# Tuning a minibinder against a glutaredoxin-like protein

The target is a glutaredoxin-like protein from sordariomycete fungi, and the starting design is a helical minibinder of 93 residues. All structures and binding outcomes here are computer predictions, not measurements.

Target sequence: MRASSHLLQQACRITLFTRENCGLCTRAKSALSAVWDSRPFEYREVDIVKPEARRWRDLYDFDVPVAHISKTGAPEEDPKLASAAVKLMHRFTPEDVKAKMDAVEATPLKP

Starting design: NEKKEKLRKIIRELLKSEDKEYLKKFLKRLGKINGLEKEVEELIKEIEKNEEENQEKIVELIIKIIFENLDDYYIEDLVNIFSERIKEIKEEQ

In silico complex, binder last:
């Protein structure tokens, strides 16, 4: 409810780690879509089964869907830094997503 | 019942595979998320003994842990996840 939140319409990037034939992943996409309708974010998907995503599959094979929430200007996702990422796993609601977005947006941007 | 029996068959296949590390990795992750690290560590030790007479006991313990700690939606996805891994293991060998 701060003016800065209003001014940062796409302050967050959400990267969804997902795979085919995943019912929970489908539900996660629905939750993200519901949030996007009122609070747009930069959206990216990573299919962890693809060969180029092997390191992500090593991390998240049993945990998809996983959503990383970061500032739009944050560095590219790096598997070595995944443990420090702000994230949601398995089942999450639109409210869960908004809470993580709030936490990320509350961190001051460095000039 | 049907989902449980399908998962038993898949777990038996994973236990026979050269890559028991995949199943152990899953169990460690499950234990960490659900606060079952000691139970999982003991189960992993039994898996590492690689004694055929204990295989069905191990399968049933894994099934029990899965069905006691994971919801039906995830268990449905888990069947797909494990099945894809079995295909990959066969292709690698």

The binder rests on the target mainly through helices 2 and 5. On helix 2, Tyr22, Lys25 and Phe26 gather around the target's Phe62, while Arg29 pairs with the target's Asp63. Helix 5 runs past the target's Arg19, the stretch from Asn21 to Leu24, Arg27 and Arg57. The binder's loop residue Asp71 forms a salt bridge with the target's Arg91.

Each round makes substitutions in the parent, the best design so far, and compares the variant with it.

## Round 1: K25N

Problem: How should K25N rank against the parent in predicted binding?

Solution: Below it. Lys25, on helix 2, lies against the target's Phe62 and hydrogen-bonds to the backbone of its Asp58. The variant has no reliable docked position. Asparagine is probably too short to do both jobs.

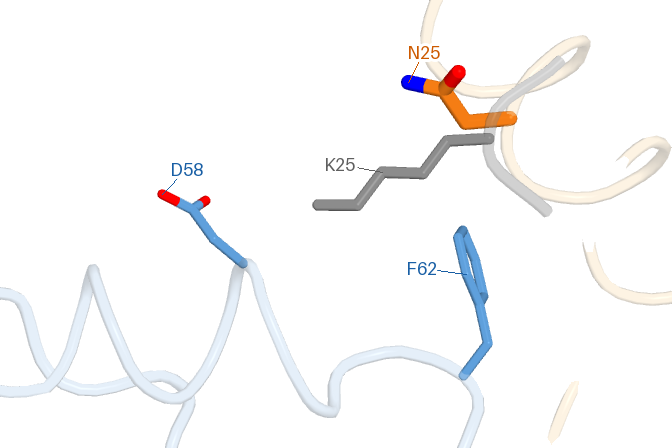
K25N beside the target's Asp58 and Phe62, with the old side chain in gray, the new one in orange and target residues in blue. Each close-up shows one of several predicted models, with close polar atoms joined by dashes; the discussion ignores those that don't recur across predictions.

## Round 2: E88F

Problem: Is E88F predicted to weaken or strengthen binding?

Solution: To weaken it. Glu88, on helix 5, forms a salt bridge with the target's Arg57. Phenylalanine has no charge to offer that arginine, which may be why the variant's placement becomes uncertain.

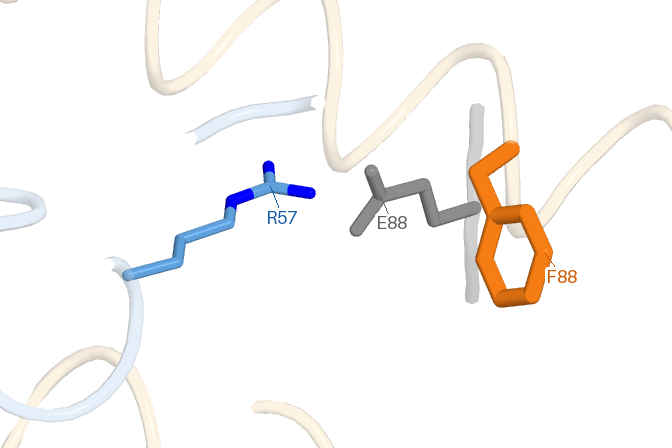
E88F near the target's Arg57, with the variant laid onto the parent's pose.

## Round 3: F26V and Y73F

Problem: Would dropping the variant with F26V and Y73F mean missing a better binder?

Solution: No, predicted binding declines. In the parent, Phe26 meets the target's Phe62, and Tyr73 rests on the target's Leu24 and Arg27. The variant loses a ring at 26 and a hydroxyl at 73 and cannot be placed with confidence. Either loss could be responsible.

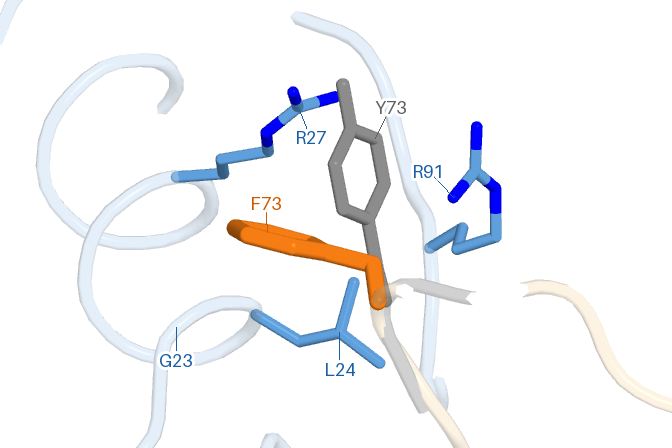
Y73F with the target's Gly23, Leu24, Arg27 and Arg91.

## Round 4: N80R

Problem: Does the N80R variant gain or lose predicted affinity?

Solution: It loses affinity. Asn80, on helix 5, sits against the target's Asn21 and hydrogen-bonds to its backbone. With arginine, no dependable complex emerges. A long, positive side chain may fit poorly where a compact amide reaches the backbone.

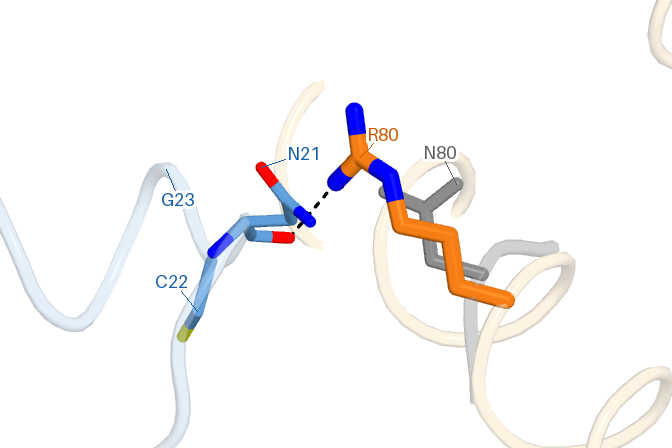
N80R with the target's Asn21, Cys22 and Gly23.

## Round 5: D77P and E84R

Problem: How do D77P and E84R together alter the modelled interaction?

Solution: They diminish it. Asp77 touches the target's Cys22 and hydrogen-bonds to the backbone of its Gly23 and Leu24, while Glu84 pairs with the target's Arg19. The variant's docking is uncertain. Proline lacks the carboxylate and can distort a helix, and Arg84 would face a like charge, but their effects cannot be separated.

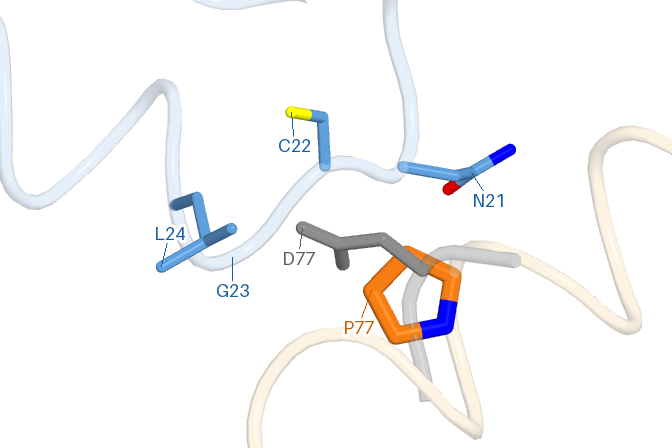
D77P near the target's Asn21, Cys22, Gly23 and Leu24, with the variant laid onto the parent's pose.

## Round 6: I33L

Problem: Where should I33L rank relative to the parent?

Solution: Above it in predicted binding. Ile33, on helix 2, only grazes the target's Asp63 and His90, whereas Leu33 settles against His90. Leucine branches farther from the backbone, which seems to bring its nonpolar end within reach of the ring. This variant becomes the parent.

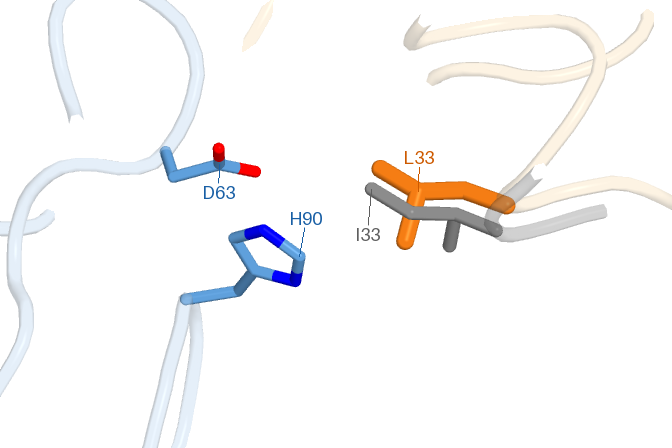
I33L with the target's Asp63 and His90.

## Round 7: F26L

Problem: Should F26L weaken or strengthen binding?

Solution: It weakens predicted binding greatly. Phe26 lies against the target's Phe62, and with leucine the binder finds no convincing position. Leucine is also hydrophobic, so the size or flat face of the ring probably matters.

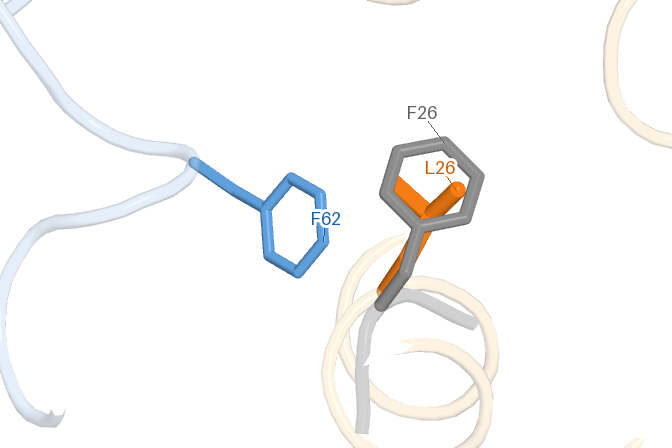
F26L beside the target's Phe62.

## Round 8: D77N

Problem: Would leaving out D77N mean missing a better binder?

Solution: No, computed binding falls. Asn77 keeps the hydrogen bonds that Asp77 makes to the backbone of the target's Gly23 and Leu24, but its packing shifts from Cys22 to Leu24. Those target residues begin a helix, where exposed backbone NH groups generally favor a negative partner. Losing the charge may therefore cost something even though the bonds survive.

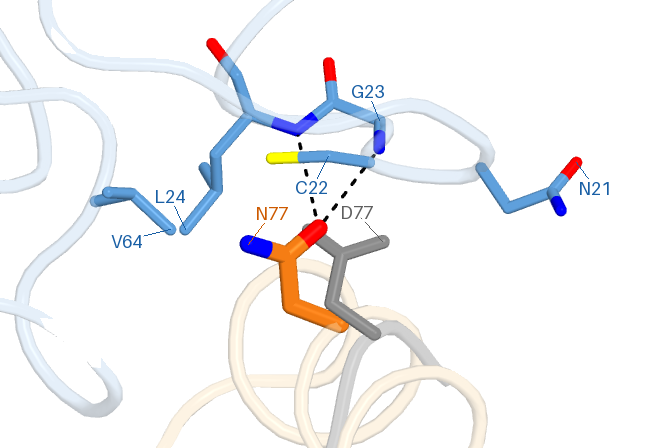
D77N with the target's Asn21, Cys22, Gly23, Leu24 and Val64.

## Round 9: Y73D and I81V

Problem: Does the variant with Y73D and I81V gain or lose affinity?

Solution: It gains a great deal of predicted affinity. Tyr73 leans on the target's Arg27, and Asp73 keeps that contact while adding a salt bridge. Farther along helix 5, Ile81 touches the target's Arg19 and Phe62, while the smaller Val81 touches only Arg19 in this model. The new charge pair is a plausible explanation, but neither substitution is tested alone. Both carry forward into the new parent.

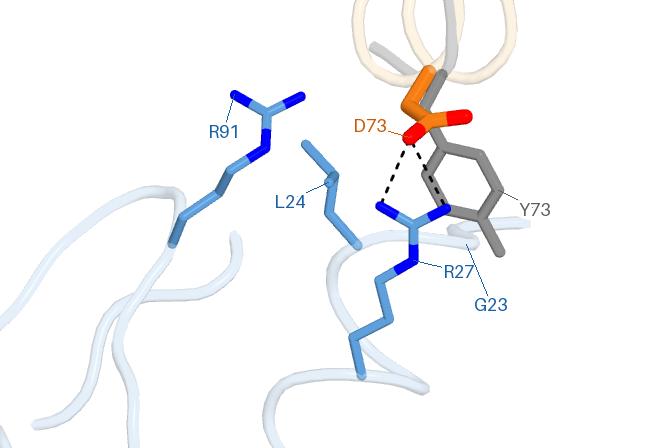
Y73D with the target's Gly23, Leu24, Arg27 and Arg91.

## Round 10: E84H

Problem: How does E84H alter the interaction with the target?

Solution: The predicted interaction is enhanced. The salt bridge from Glu84 to the target's Arg19 gives way to a hydrogen bond from His84. A neutral histidine can accept such a bond, though the contacts do not explain why the exchange helps. His84 joins the parent.

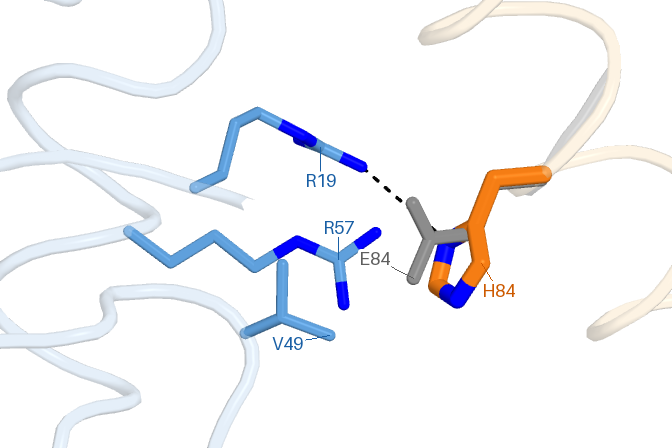
E84H with the target's Arg19, Val49 and Arg57.

## Round 11: F26L

Problem: How should F26L rank against a parent that now carries Asp73, Val81 and His84?

Solution: Far below it in predicted binding. Replacing the ring that meets the target's Phe62 again leaves the docking unresolved. The gains on helix 5 apparently cannot make up for this loss on helix 2.

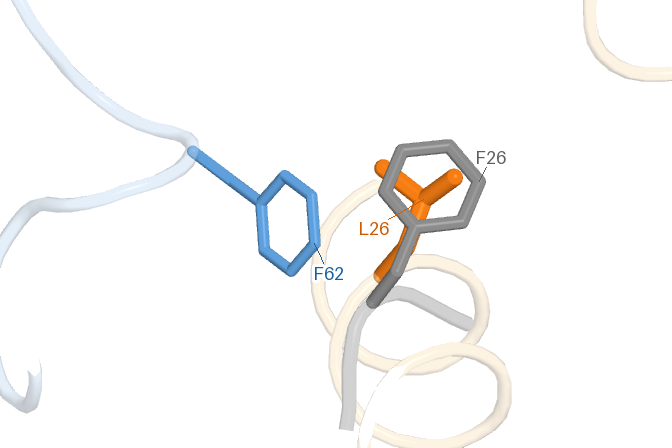
F26L next to the target's Phe62.

## Round 12: D77T

Problem: Does D77T weaken or strengthen modelled binding?

Solution: It weakens it sharply. Thr77 still touches the target's Cys22 but loses the hydrogen bonds from Asp77 to the backbone of Gly23 and Leu24. A neutral, branched side chain seems a poor match for this helix end.

Other contacts shift too. The binder's Asp73 stops packing against the target's Arg27, and His84 trades its bond to Arg19 for contact with the target's Val49. The target's Arg54 pairs with the binder's Glu92 but also comes near the binder's like-charged Arg85. This suggests that Asp77 helps position the whole helix.

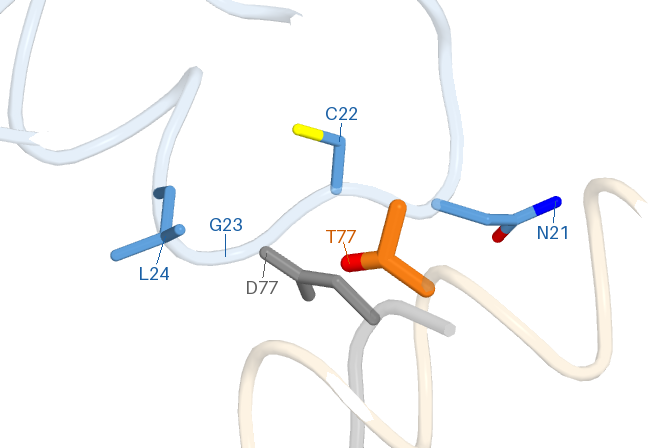
D77T with the target's Asn21, Cys22, Gly23 and Leu24.

## Round 13: Y22F

Problem: Would setting Y22F aside mean missing a better binder?

Solution: No, it is predicted to bind about the same. The binder's Tyr22 hydrogen-bonds to the target's Asp61 and rests on its Phe62. Phenylalanine gives up the bond and keeps the ring contact, so the hydroxyl appears dispensable. The parent retains tyrosine.

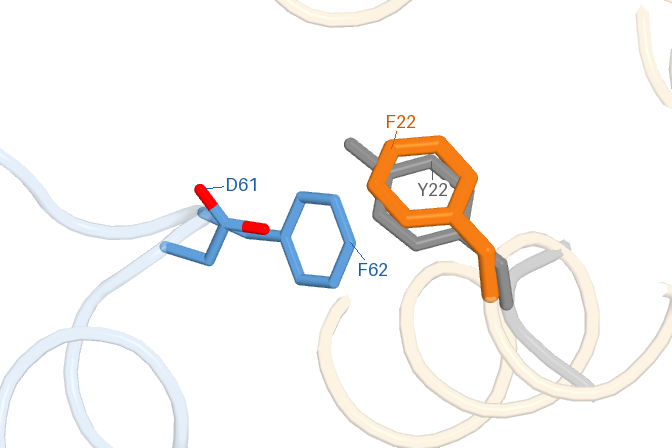
Y22F with the target's Asp61 and Phe62.

## Round 14: K9E and F26L

Problem: Do K9E and F26L together bring a gain or loss of affinity?

Solution: A large predicted loss. Lys9, on helix 1, has no lasting contact with the target, while Phe26 meets the target's Phe62. The variant has no trustworthy placement. F26L alone does much the same to this parent, so little can be learned about K9E.

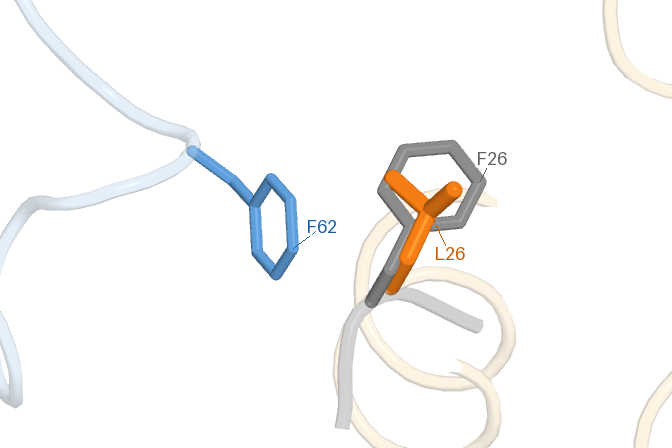
F26L alongside the target's Phe62.

## Round 15: E92A

Problem: How does E92A alter the predicted interaction?

Solution: It leaves it essentially unaltered. Position 92 lies at the far end of helix 5, where neither glutamate nor alanine touches the target consistently. Removing the charge presumably costs little for that reason. The parent stays as it is.

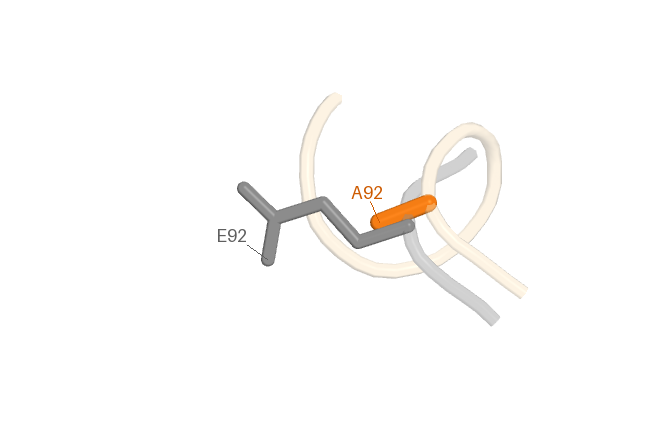
E92A, with no target residue close enough to be drawn.

## Round 16: V81T and F82L

Problem: How should the variant with V81T and F82L rank against the parent?

Solution: About level in predicted binding. In this parent, Val81 touches both Arg19 and Phe62 of the target, and the similarly shaped Thr81 does the same. Phe82 and Leu82 each only brush Phe62. The preserved contacts fit the steady result, and neither substitution is carried forward.

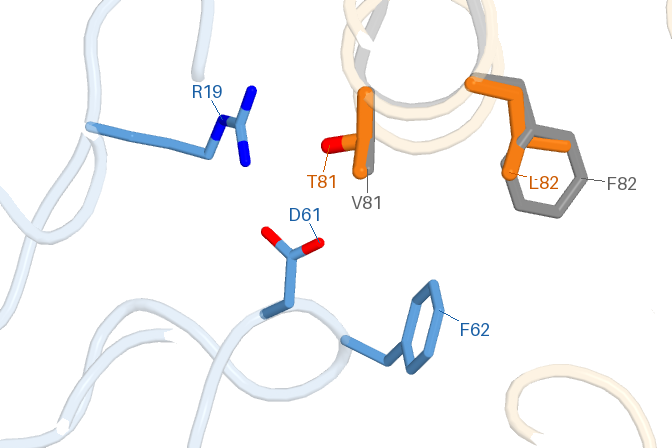
V81T and F82L with the target's Arg19, Asp61 and Phe62.

## Round 17: F26L and L33H

Problem: Do F26L and L33H together weaken or strengthen binding?

Solution: They weaken predicted binding severely. In the parent, Phe26 contacts the target's Phe62 and Leu33 contacts its His90, but the variant cannot be docked reliably. F26L alone is enough for a drop of this kind, so the effect of the more polar His33 remains unknown.

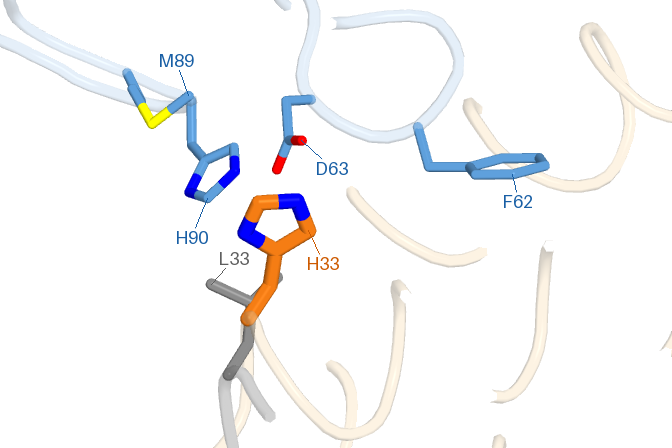
L33H near the target's Phe62, Asp63, Met89 and His90, with the variant laid onto the parent's pose.

## The final design

The best design is the parent established in round 10, carrying I33L, Y73D, I81V and E84H. Its predicted binding is far better than that of the start, and its interface is modelled with confidence.

Final sequence: NEKKEKLRKIIRELLKSEDKEYLKKFLKRLGKLNGLEKEVEELIKEIEKNEEENQEKIVELIIKIIFENLDDDYIEDLVNVFSHRIKEIKEEQ

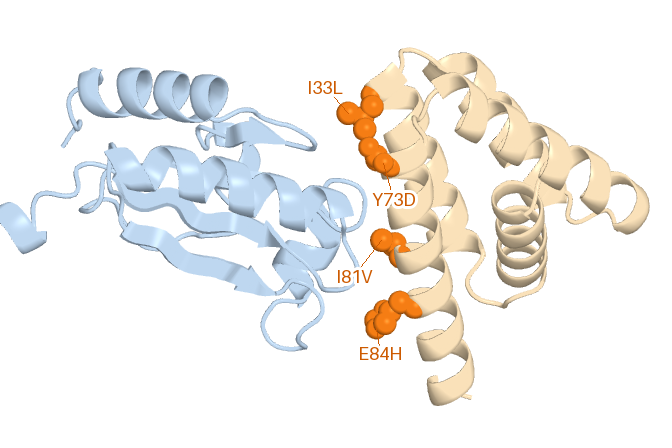
The final complex, with the target in pale blue, the binder in pale orange and the side chains that differ from the start as orange spheres.

## What this target wants from a binder

On helix 2, the predictions favor aromatic rings against the target's Phe62. The clearest case is the binder's Phe26, since every variant with leucine there fares far worse. Position 22 accepts tyrosine or phenylalanine. The long lysine is preferred to asparagine at 25, and leucine to isoleucine at 33, facing the target's His90.

On helix 5, they favor aspartate at 77 against the backbone of the target's Gly23 and Leu24, and the compact Asn80 against its Asn21. Histidine is preferred to glutamate at 84, beside the target's Arg19. Glu88 suits the target's Arg57, and Asp73 pairs with its Arg27, although the predicted benefit of Asp73 is seen only together with Val81. The binder's Arg29 and Asp71 form further salt bridges, and its Tyr74 contacts the target's Leu24 and the backbone of Phe62, but these positions are untested.

The predictions argue against removing the ring at 26, neutralizing 77, or placing arginine at 80 or phenylalanine at 88. They leave room for alanine at 92, and for threonine at 81 combined with leucine at 82.